Client: The target is the portal protein of a tailed bacteriophage (Siphoviridae).

Target sequence: MAEPLKYNKNIDLVKGESNLLFIAGLPVAYAKKDDFKFSPSTIDVASKFSGKYADKMGGKNEWSLSVEAFVSKTSGHMSYEALENIAASGKAVPFEICAVTLVDDNGVRSITKGAVFRKGRVTVSDLSKASSAGEYETCTCTLNGSGPLLNAEGNEIGSTEALTAAGVTIS

Starting minibinder: SNEEKEILLQVLMQEMYQDYKENGEFTEEQIKKYKKELMNILGLSEEEAEKDVEEIIEMIKEMASN

Predicted starting complex, target first:
């Protein structure tokens, strides 16, 4: 049974707090602009009773992320061609943003995947190549949410569970 | 593992990008650090790592100018 982590030195957790985006399980560089566009939608409920009931009913939330990514030309990594095929397929793939902690212990660097910030599924659109040099390139694209945007616990953002986890009380 | 190497590479490129945004250039000390990290991550010779660092720097500068 693992004991609770006892923090008594910097050597256990050295900084290096990078948020990495994972698309289809492959790491992609952190977006340099907006993390998210979160646009709540409302359901336009045609009511025979007239009044404000439509304003009280929330719709499905829409979300997207604009990404500028480092990609590799190397097979087996997230490449421009991999993203192009995902985009052309129209299929939603797993998406995750999580912390990555870099630990430098005895001059040996290692990484630990840390807390999930957000996860869900996305489609890829508006893909274009931005810059390229040798084996390295960048591209831009839009990730469009497909289904709910989830917190670390797997609860939909805006749900009762997610509100409680965030310390928000709605009365 | 290949996943760990990819994550380390992405973290390195992210660090290089942030360093450039903060300073507008790369110091010789930073370049030495990046080369050493690439050698460790990808198993490159010093000559290969120097070439790759130059490519990543060129890419970052182009990216930042847009």
């Amino acid at each position: 049974m693992a004991e609770p982590l006892k923090y008594n030195k910097n050597i256990d957790l050295v900084k290096g707090e990078s948020n990495l985006l994972f698309i289809a399980g492959l790491p992609v560089a952190y977006a340099k602009k907006d993390d998210f566009k979160f646009s709540p939608s409302t359901i336009d409920v045609a009511s025979k009773f007239s009044g404000k009931y439509a304003d009280k009913m929330g719709g499905k939330n829409e979300w997207s992320l604009s990404v500028e990514a480092f990609v590799s030309k190397t097979s087996g990594h997230m490449s421009y061609e991999a993203l192009e095929n995902i985009a052309a397929s129209g299929k939603a793939v797993p998406f995750e943003i999580c912390a990555v902690t870099l630990v430098d212990d005895n001059g040996v660097r290692s990484i630990t995947k840390g807390a999930v910030f957000r996860k869900g599924r996305v489609t890829v659109s508006d893909l274009s190549k931005a810059s390229s040099a040798g084996e390295y390139e960048t591209c831009t694209c839009t990730l469009n949410g497909s289904g709910p945007l989830l917190n670390a616990e797997g609860n939909e953002i805006g749900s009762t569970e997610a509100l409680t986890a965030a310390g928000v009380t709605i009365s | 593992s290949n996943e760990e190497k990819e994550i380390l590479l992405q973290v390195l490129m992210q660090e290089m990008y942030q360093d450039y945004k903060e300073n507008g250039e790369f110091t010789e000390e930073q370049i030495k650090k990046y080369k050493k990290e690439l050698m460790n991550i990808l198993g490159l010779s010093e000559e290969e790592a120097e070439k790759d660092v130059e490519e990543i720097i060129e890419m970052i500068k182009e990216m930042a100018s847009n």

Consultant: All structures and binding effects here are model predictions, and experiments might show something different.

Client: What happens with the binder replacements V11E and E62Y?

Consultant: V11, in helix 1, grazes target S18, L20 and V100, while E62, in helix 3, rests on target S131. The variant scores below the starting design, our reference for now. It has no reliable pose, so neither replacement can be singled out.

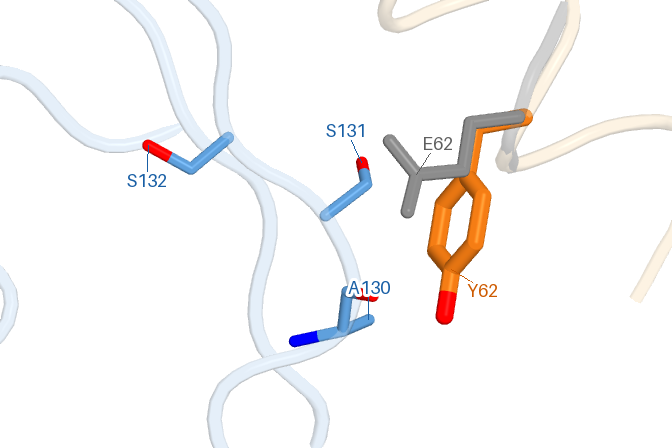
E62Y overlaid on the earlier pose near target A130, S131 and S132, with the old side chain gray, the new one orange and target residues blue. Each close-up shows one of several predicted models, with close polar atoms joined by dashes; the text follows the consensus of the predictions, so the two can differ.

Client: And M13Y, E62Q and M63E?

Consultant: Both methionines contact target F70, with M13 also reaching Y136 and M63 reaching E68 and T138; E62 meets S131. Predicted binding is weaker, and the placement uncertain. A new acid near target E68 could be repelled.

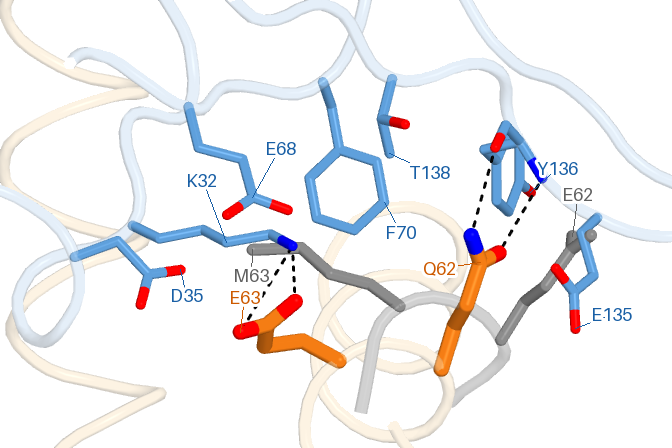
M63E and E62Q with target E68, F70 and T138.

Client: What about I7V, V11G and E15R, all in helix 1?

Consultant: I7 lies against target P27 and I111, V11 brushes L20, and E15 has no steady partner. This step scores below the reference, without a dependable pose. Smaller side chains may cover less hydrophobic surface, and glycine tends to loosen helices.

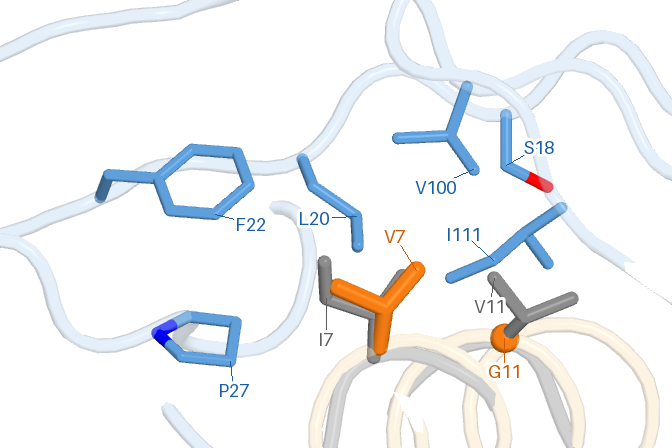
I7V and V11G overlaid on the earlier pose near target L20, P27 and I111.

Client: Suppose we combine M13E, E62Y and M63V?

Consultant: That again alters the two methionines on target F70 and the glutamate on S131. The design is predicted to bind more weakly. Its pose is unresolved, though losing long nonpolar side chains beside the aromatic ring is a plausible cause.

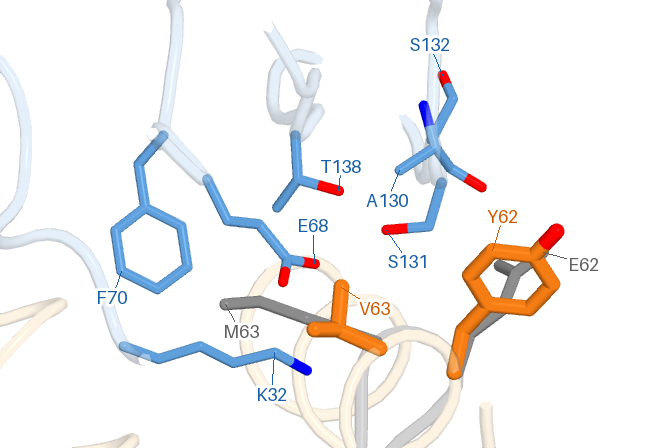
M63V and E62Y overlaid on the earlier pose near target F70, S131 and T138.

Client: How do Q10W and I56T fare?

Consultant: Q10 nestles against target L20, P27 and V28 and hydrogen-bonds to the backbone of A29 and F70. I56 leans on target Y136. The pair scores below the reference, with no trustworthy pose. Tryptophan probably cannot reproduce those bonds, and threonine offers less nonpolar surface.

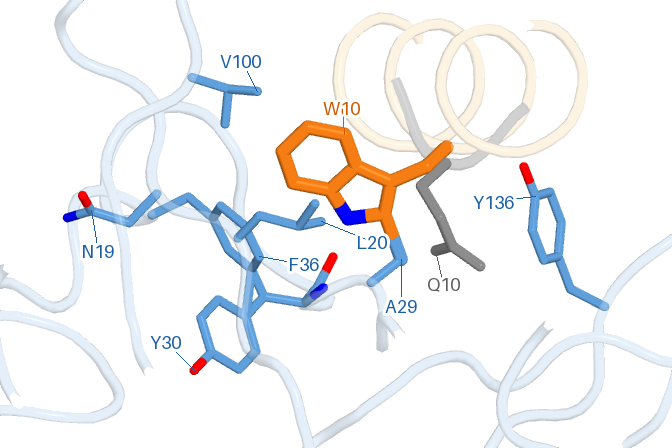
Q10W with target L20, A29 and Y30.

Client: What does M59L do alone?

Consultant: M59 spans target F70, S131 and Y136 through T138, with a backbone hydrogen bond to S131. Predicted binding is about unchanged. Leucine gives up F70 and that bond but picks up S132 and A133, which may compensate. Methionine stays.

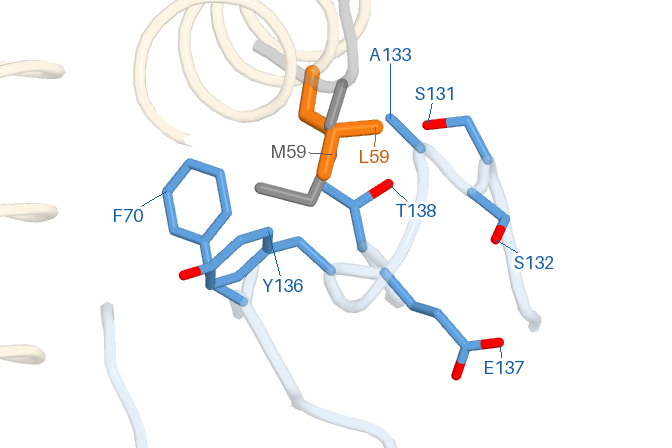
M59L with target F70, S131, A133 and Y136.

Client: And two tryptophans, E4W and D52W?

Consultant: E4 touches target I111, and D52 both contacts and hydrogen-bonds to target Y136. Together they score below the reference. The pose is unclear, so crowding or a lost hydrogen bond is only a guess.

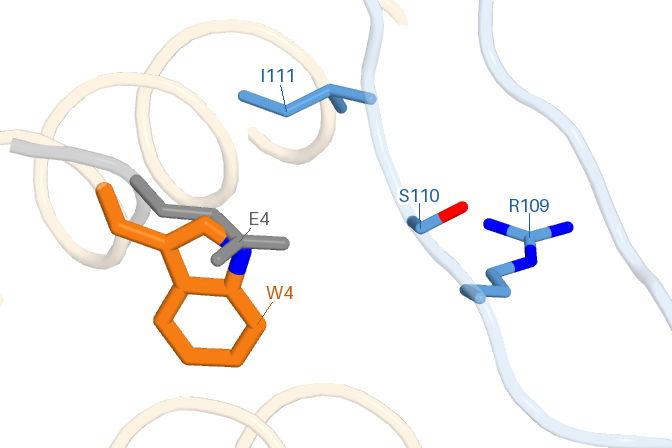
E4W overlaid on the earlier pose near target R109, S110 and I111.

Client: What of L8E with E58H?

Consultant: L8 sits on target I111, and E58 on target A133. The variant scores level with the reference and is not kept. E8 reaches L102, R109 and I111, while H58 has no lasting contact. Both positions seem tolerant, unless the effects cancel.

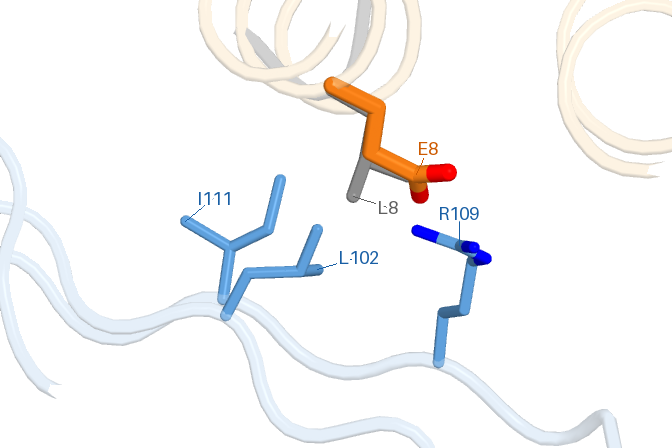
L8E with target L102, R109 and I111.

Client: Does D52N make a difference?

Consultant: It removes the charge from the binder's hydrogen bond to target Y136. Predicted binding hardly moves, so the reference stands. Asparagine preserves both bond and packing, suggesting the charge is dispensable.

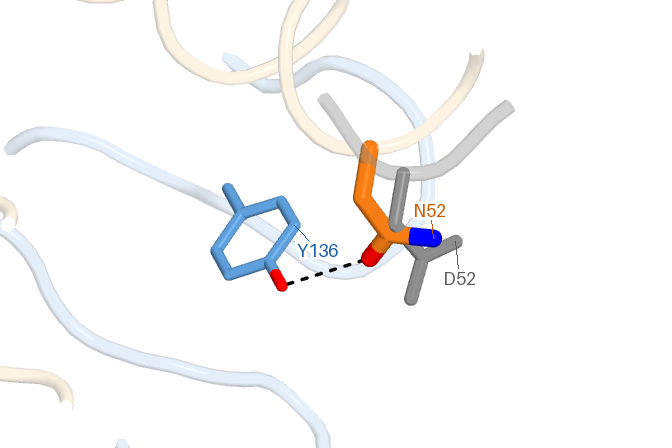
D52N with target Y136.

Client: How about E6S, L42K and D52H?

Consultant: E6 lies on target P27 and H77. L42, in helix 2, just skims target Y136, the partner of D52. This design is predicted to bind more tightly and becomes the reference. S6 hydrogen-bonds to the backbone of target G76. K42 bonds to T74 and forms a salt bridge with E135, while H52 bonds to E135 and Y136. Trading an acid and a leucine for hydrogen-bond donors plausibly suits this acidic loop, but no replacement is isolated.

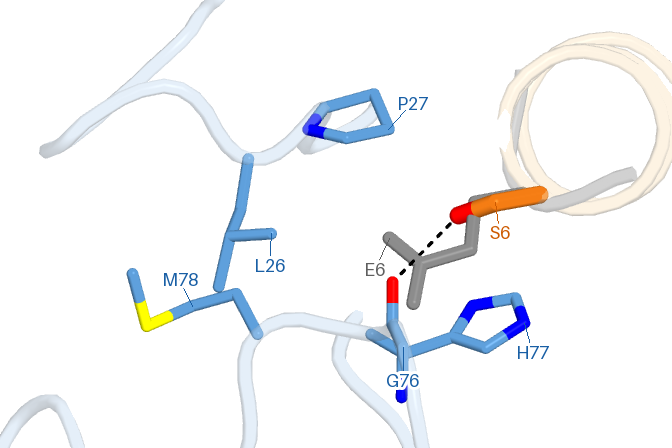
E6S with target P27, G76 and H77.

Client: What follows from E15T?

Consultant: In the new reference, E15 forms a salt bridge with target R109. The variant scores about the same and is set aside. T15 instead hydrogen-bonds to the backbone of target L13, and binder V11 gains packing, perhaps offsetting the lost bridge.

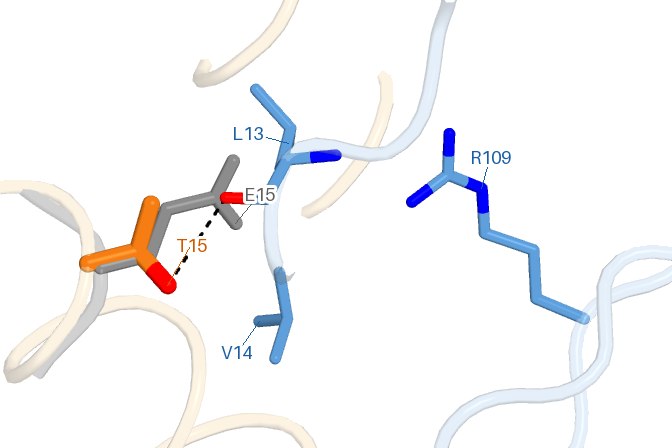
E15T with target L13, V14 and R109.

Client: And S6N?

Consultant: S6 holds the backbone of target G76 by a hydrogen bond. Asparagine scores above it and is carried forward. N6 keeps that bond, adds another to H77 and packs against both residues. The longer amide apparently fits this loop more fully.

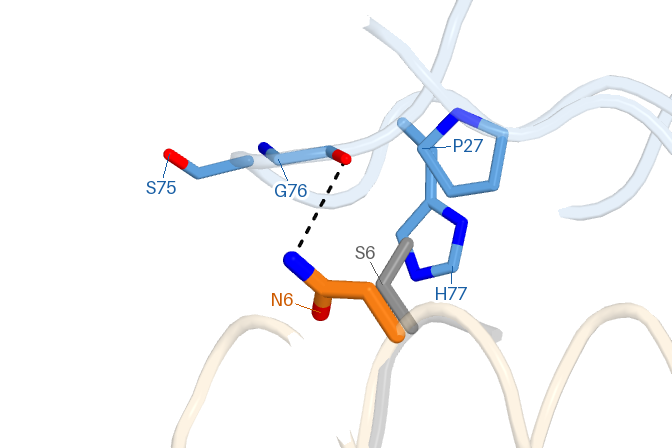
S6N with target G76 and H77.

Client: What comes of L9N, Y17K and M63T?

Consultant: L9 contacts target H77 and Y136, Y17 covers A31 and F70, and M63 meets E68, F70 and T138. Weaker binding is predicted. K17 gains a salt bridge with target E68 and T63 bonds to S131, but N9 hardly reaches its partners, and binder Q10 loses its bonds to A29 and H77. The new polar contacts seem not to repay those losses.

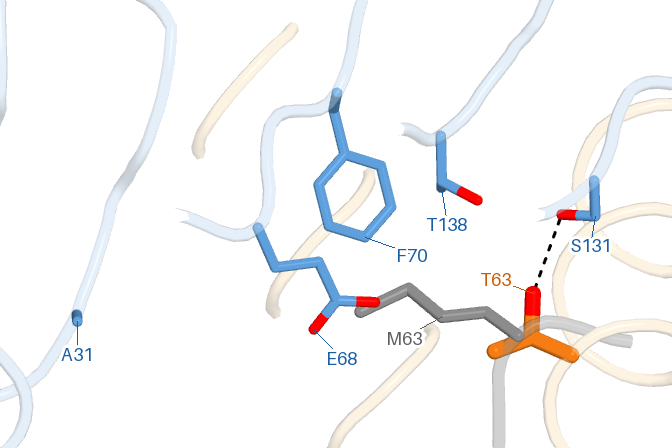
M63T with target E68, F70, S131 and T138.

Client: Where does K33Y land?

Consultant: K33, in helix 2, sits near the like charge of target R109. The replacement scores below the reference. Y33 packs against target Y7 and hydrogen-bonds to R109, which looks favorable. Binder M59 does lose target F70, but the contacts offer no clear explanation.

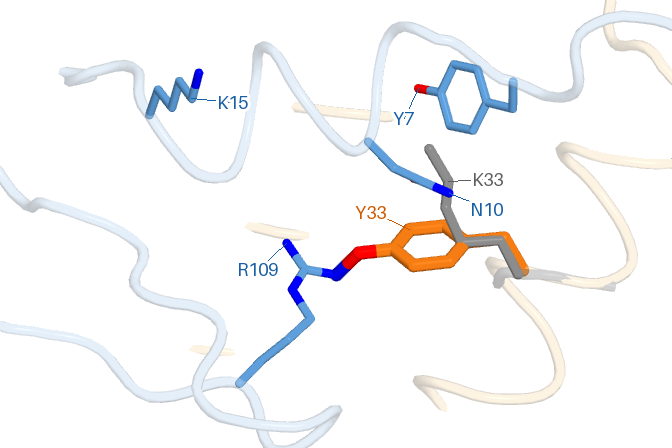
K33Y with target Y7 and R109.

Client: And L38E with E58D?

Consultant: L38, in helix 2, lightly touches target Y136, and E58 rests on A133. The pair is predicted to bind far more weakly. E38 hydrogen-bonds to Y136, while D58 has no stable partner. Binder L9 loses target Y136, and M59 loses F70 and its bond to S131. Position 58 also loses contact in the neutral step with E58H, so I suspect the charge at 38 disrupts nonpolar packing.

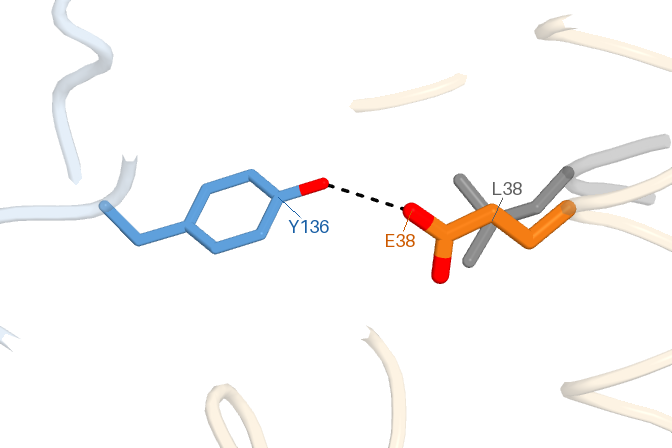
L38E with target Y136.

Client: What about I7M and E55D?

Consultant: I7 fits against target F22, P27 and I111, and E55 against A133 and Y136. This step scores far above the reference and replaces it. M7 adds L20 to its contacts, and D55 adds G134. Flexible methionine may fill the hydrophobic patch better, and the shorter acid may sit closer to the loop, though their contributions cannot be separated.

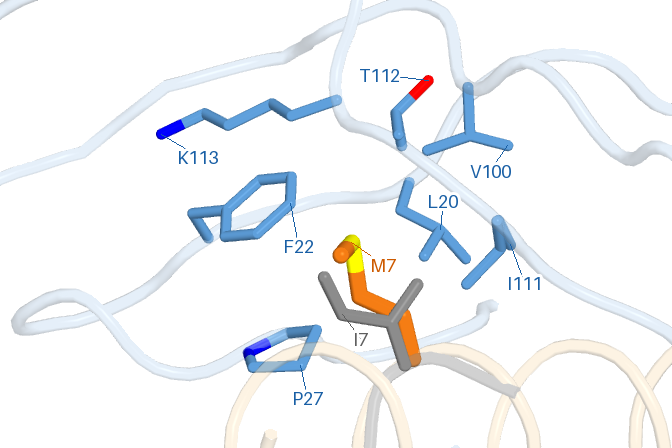
I7M with target L20, F22, P27 and I111.

Client: How do H52M, D55V and E58M turn out?

Consultant: H52 hydrogen-bonds to target Y136, D55 lines A133, G134 and Y136, and E58 touches A133. Predicted binding is much weaker. M52 retains packing but loses the bond, V55 only grazes A133, and M58 makes no regular contact. Binder K42 also loses its bond to target T74. This face of helix 3 probably needs polar groups.

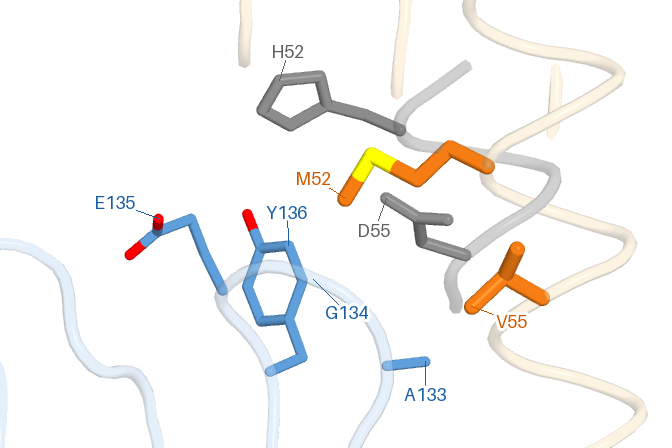
D55V and H52M with target A133, G134, E135 and Y136.

Client: And Q18M?

Consultant: Q18, in helix 1, has no consistent target contact. The variant scores on a par with the reference and is not adopted. Methionine finds no partner either, which likely explains the tie.

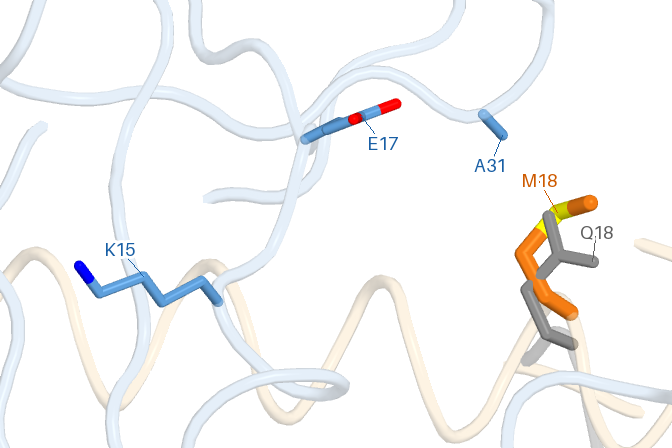
Q18M with target K15, E17 and A31.

Client: Which design is best overall?

Consultant: The one carrying E6N, I7M, L42K, D52H and E55D. It scores far above the start, with a confidently predicted interface.

Final sequence: SNEEKNMLLQVLMQEMYQDYKENGEFTEEQIKKYKKELMNIKGLSEEEAEKHVEDIIEMIKEMASN

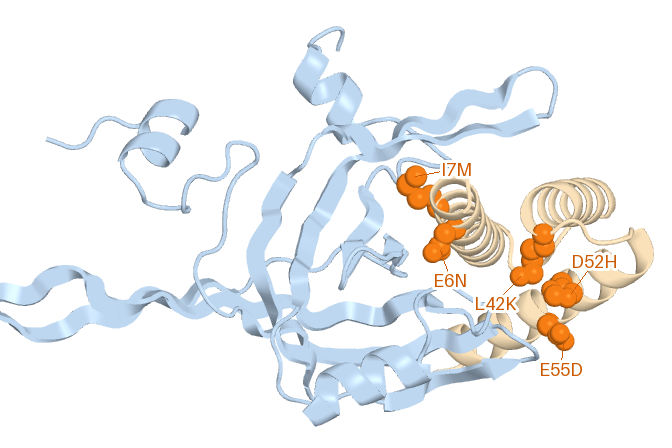
The whole final complex, with the target pale blue, the binder pale orange and side chains that differ from the start as orange spheres.

Client: So what does this target want from a binder?

Consultant: The predictions favor nonpolar packing edged by hydrogen bonds. In helix 1, that means methionine at 7 against target L20, F22, P27 and I111, asparagine at 6 for the G76–H77 loop, and glutamine at 10 for the backbone of A29 and F70. Binder M13, Y17, M59 and M63 surround target F70, while L9 and I56 cover Y136. Near the target's 133–136 loop, they favor lysine at 42, a hydrogen-bonding residue such as histidine at 52, and aspartate at 55.

They disfavor an acid at 38, tyrosine at 33, an all-nonpolar set at 52, 55 and 58, and shrinking or charging the residues around target F70. Positions 8, 15 and 18 appear more forgiving. Most of this rests on combined replacements, so advice on single positions remains tentative.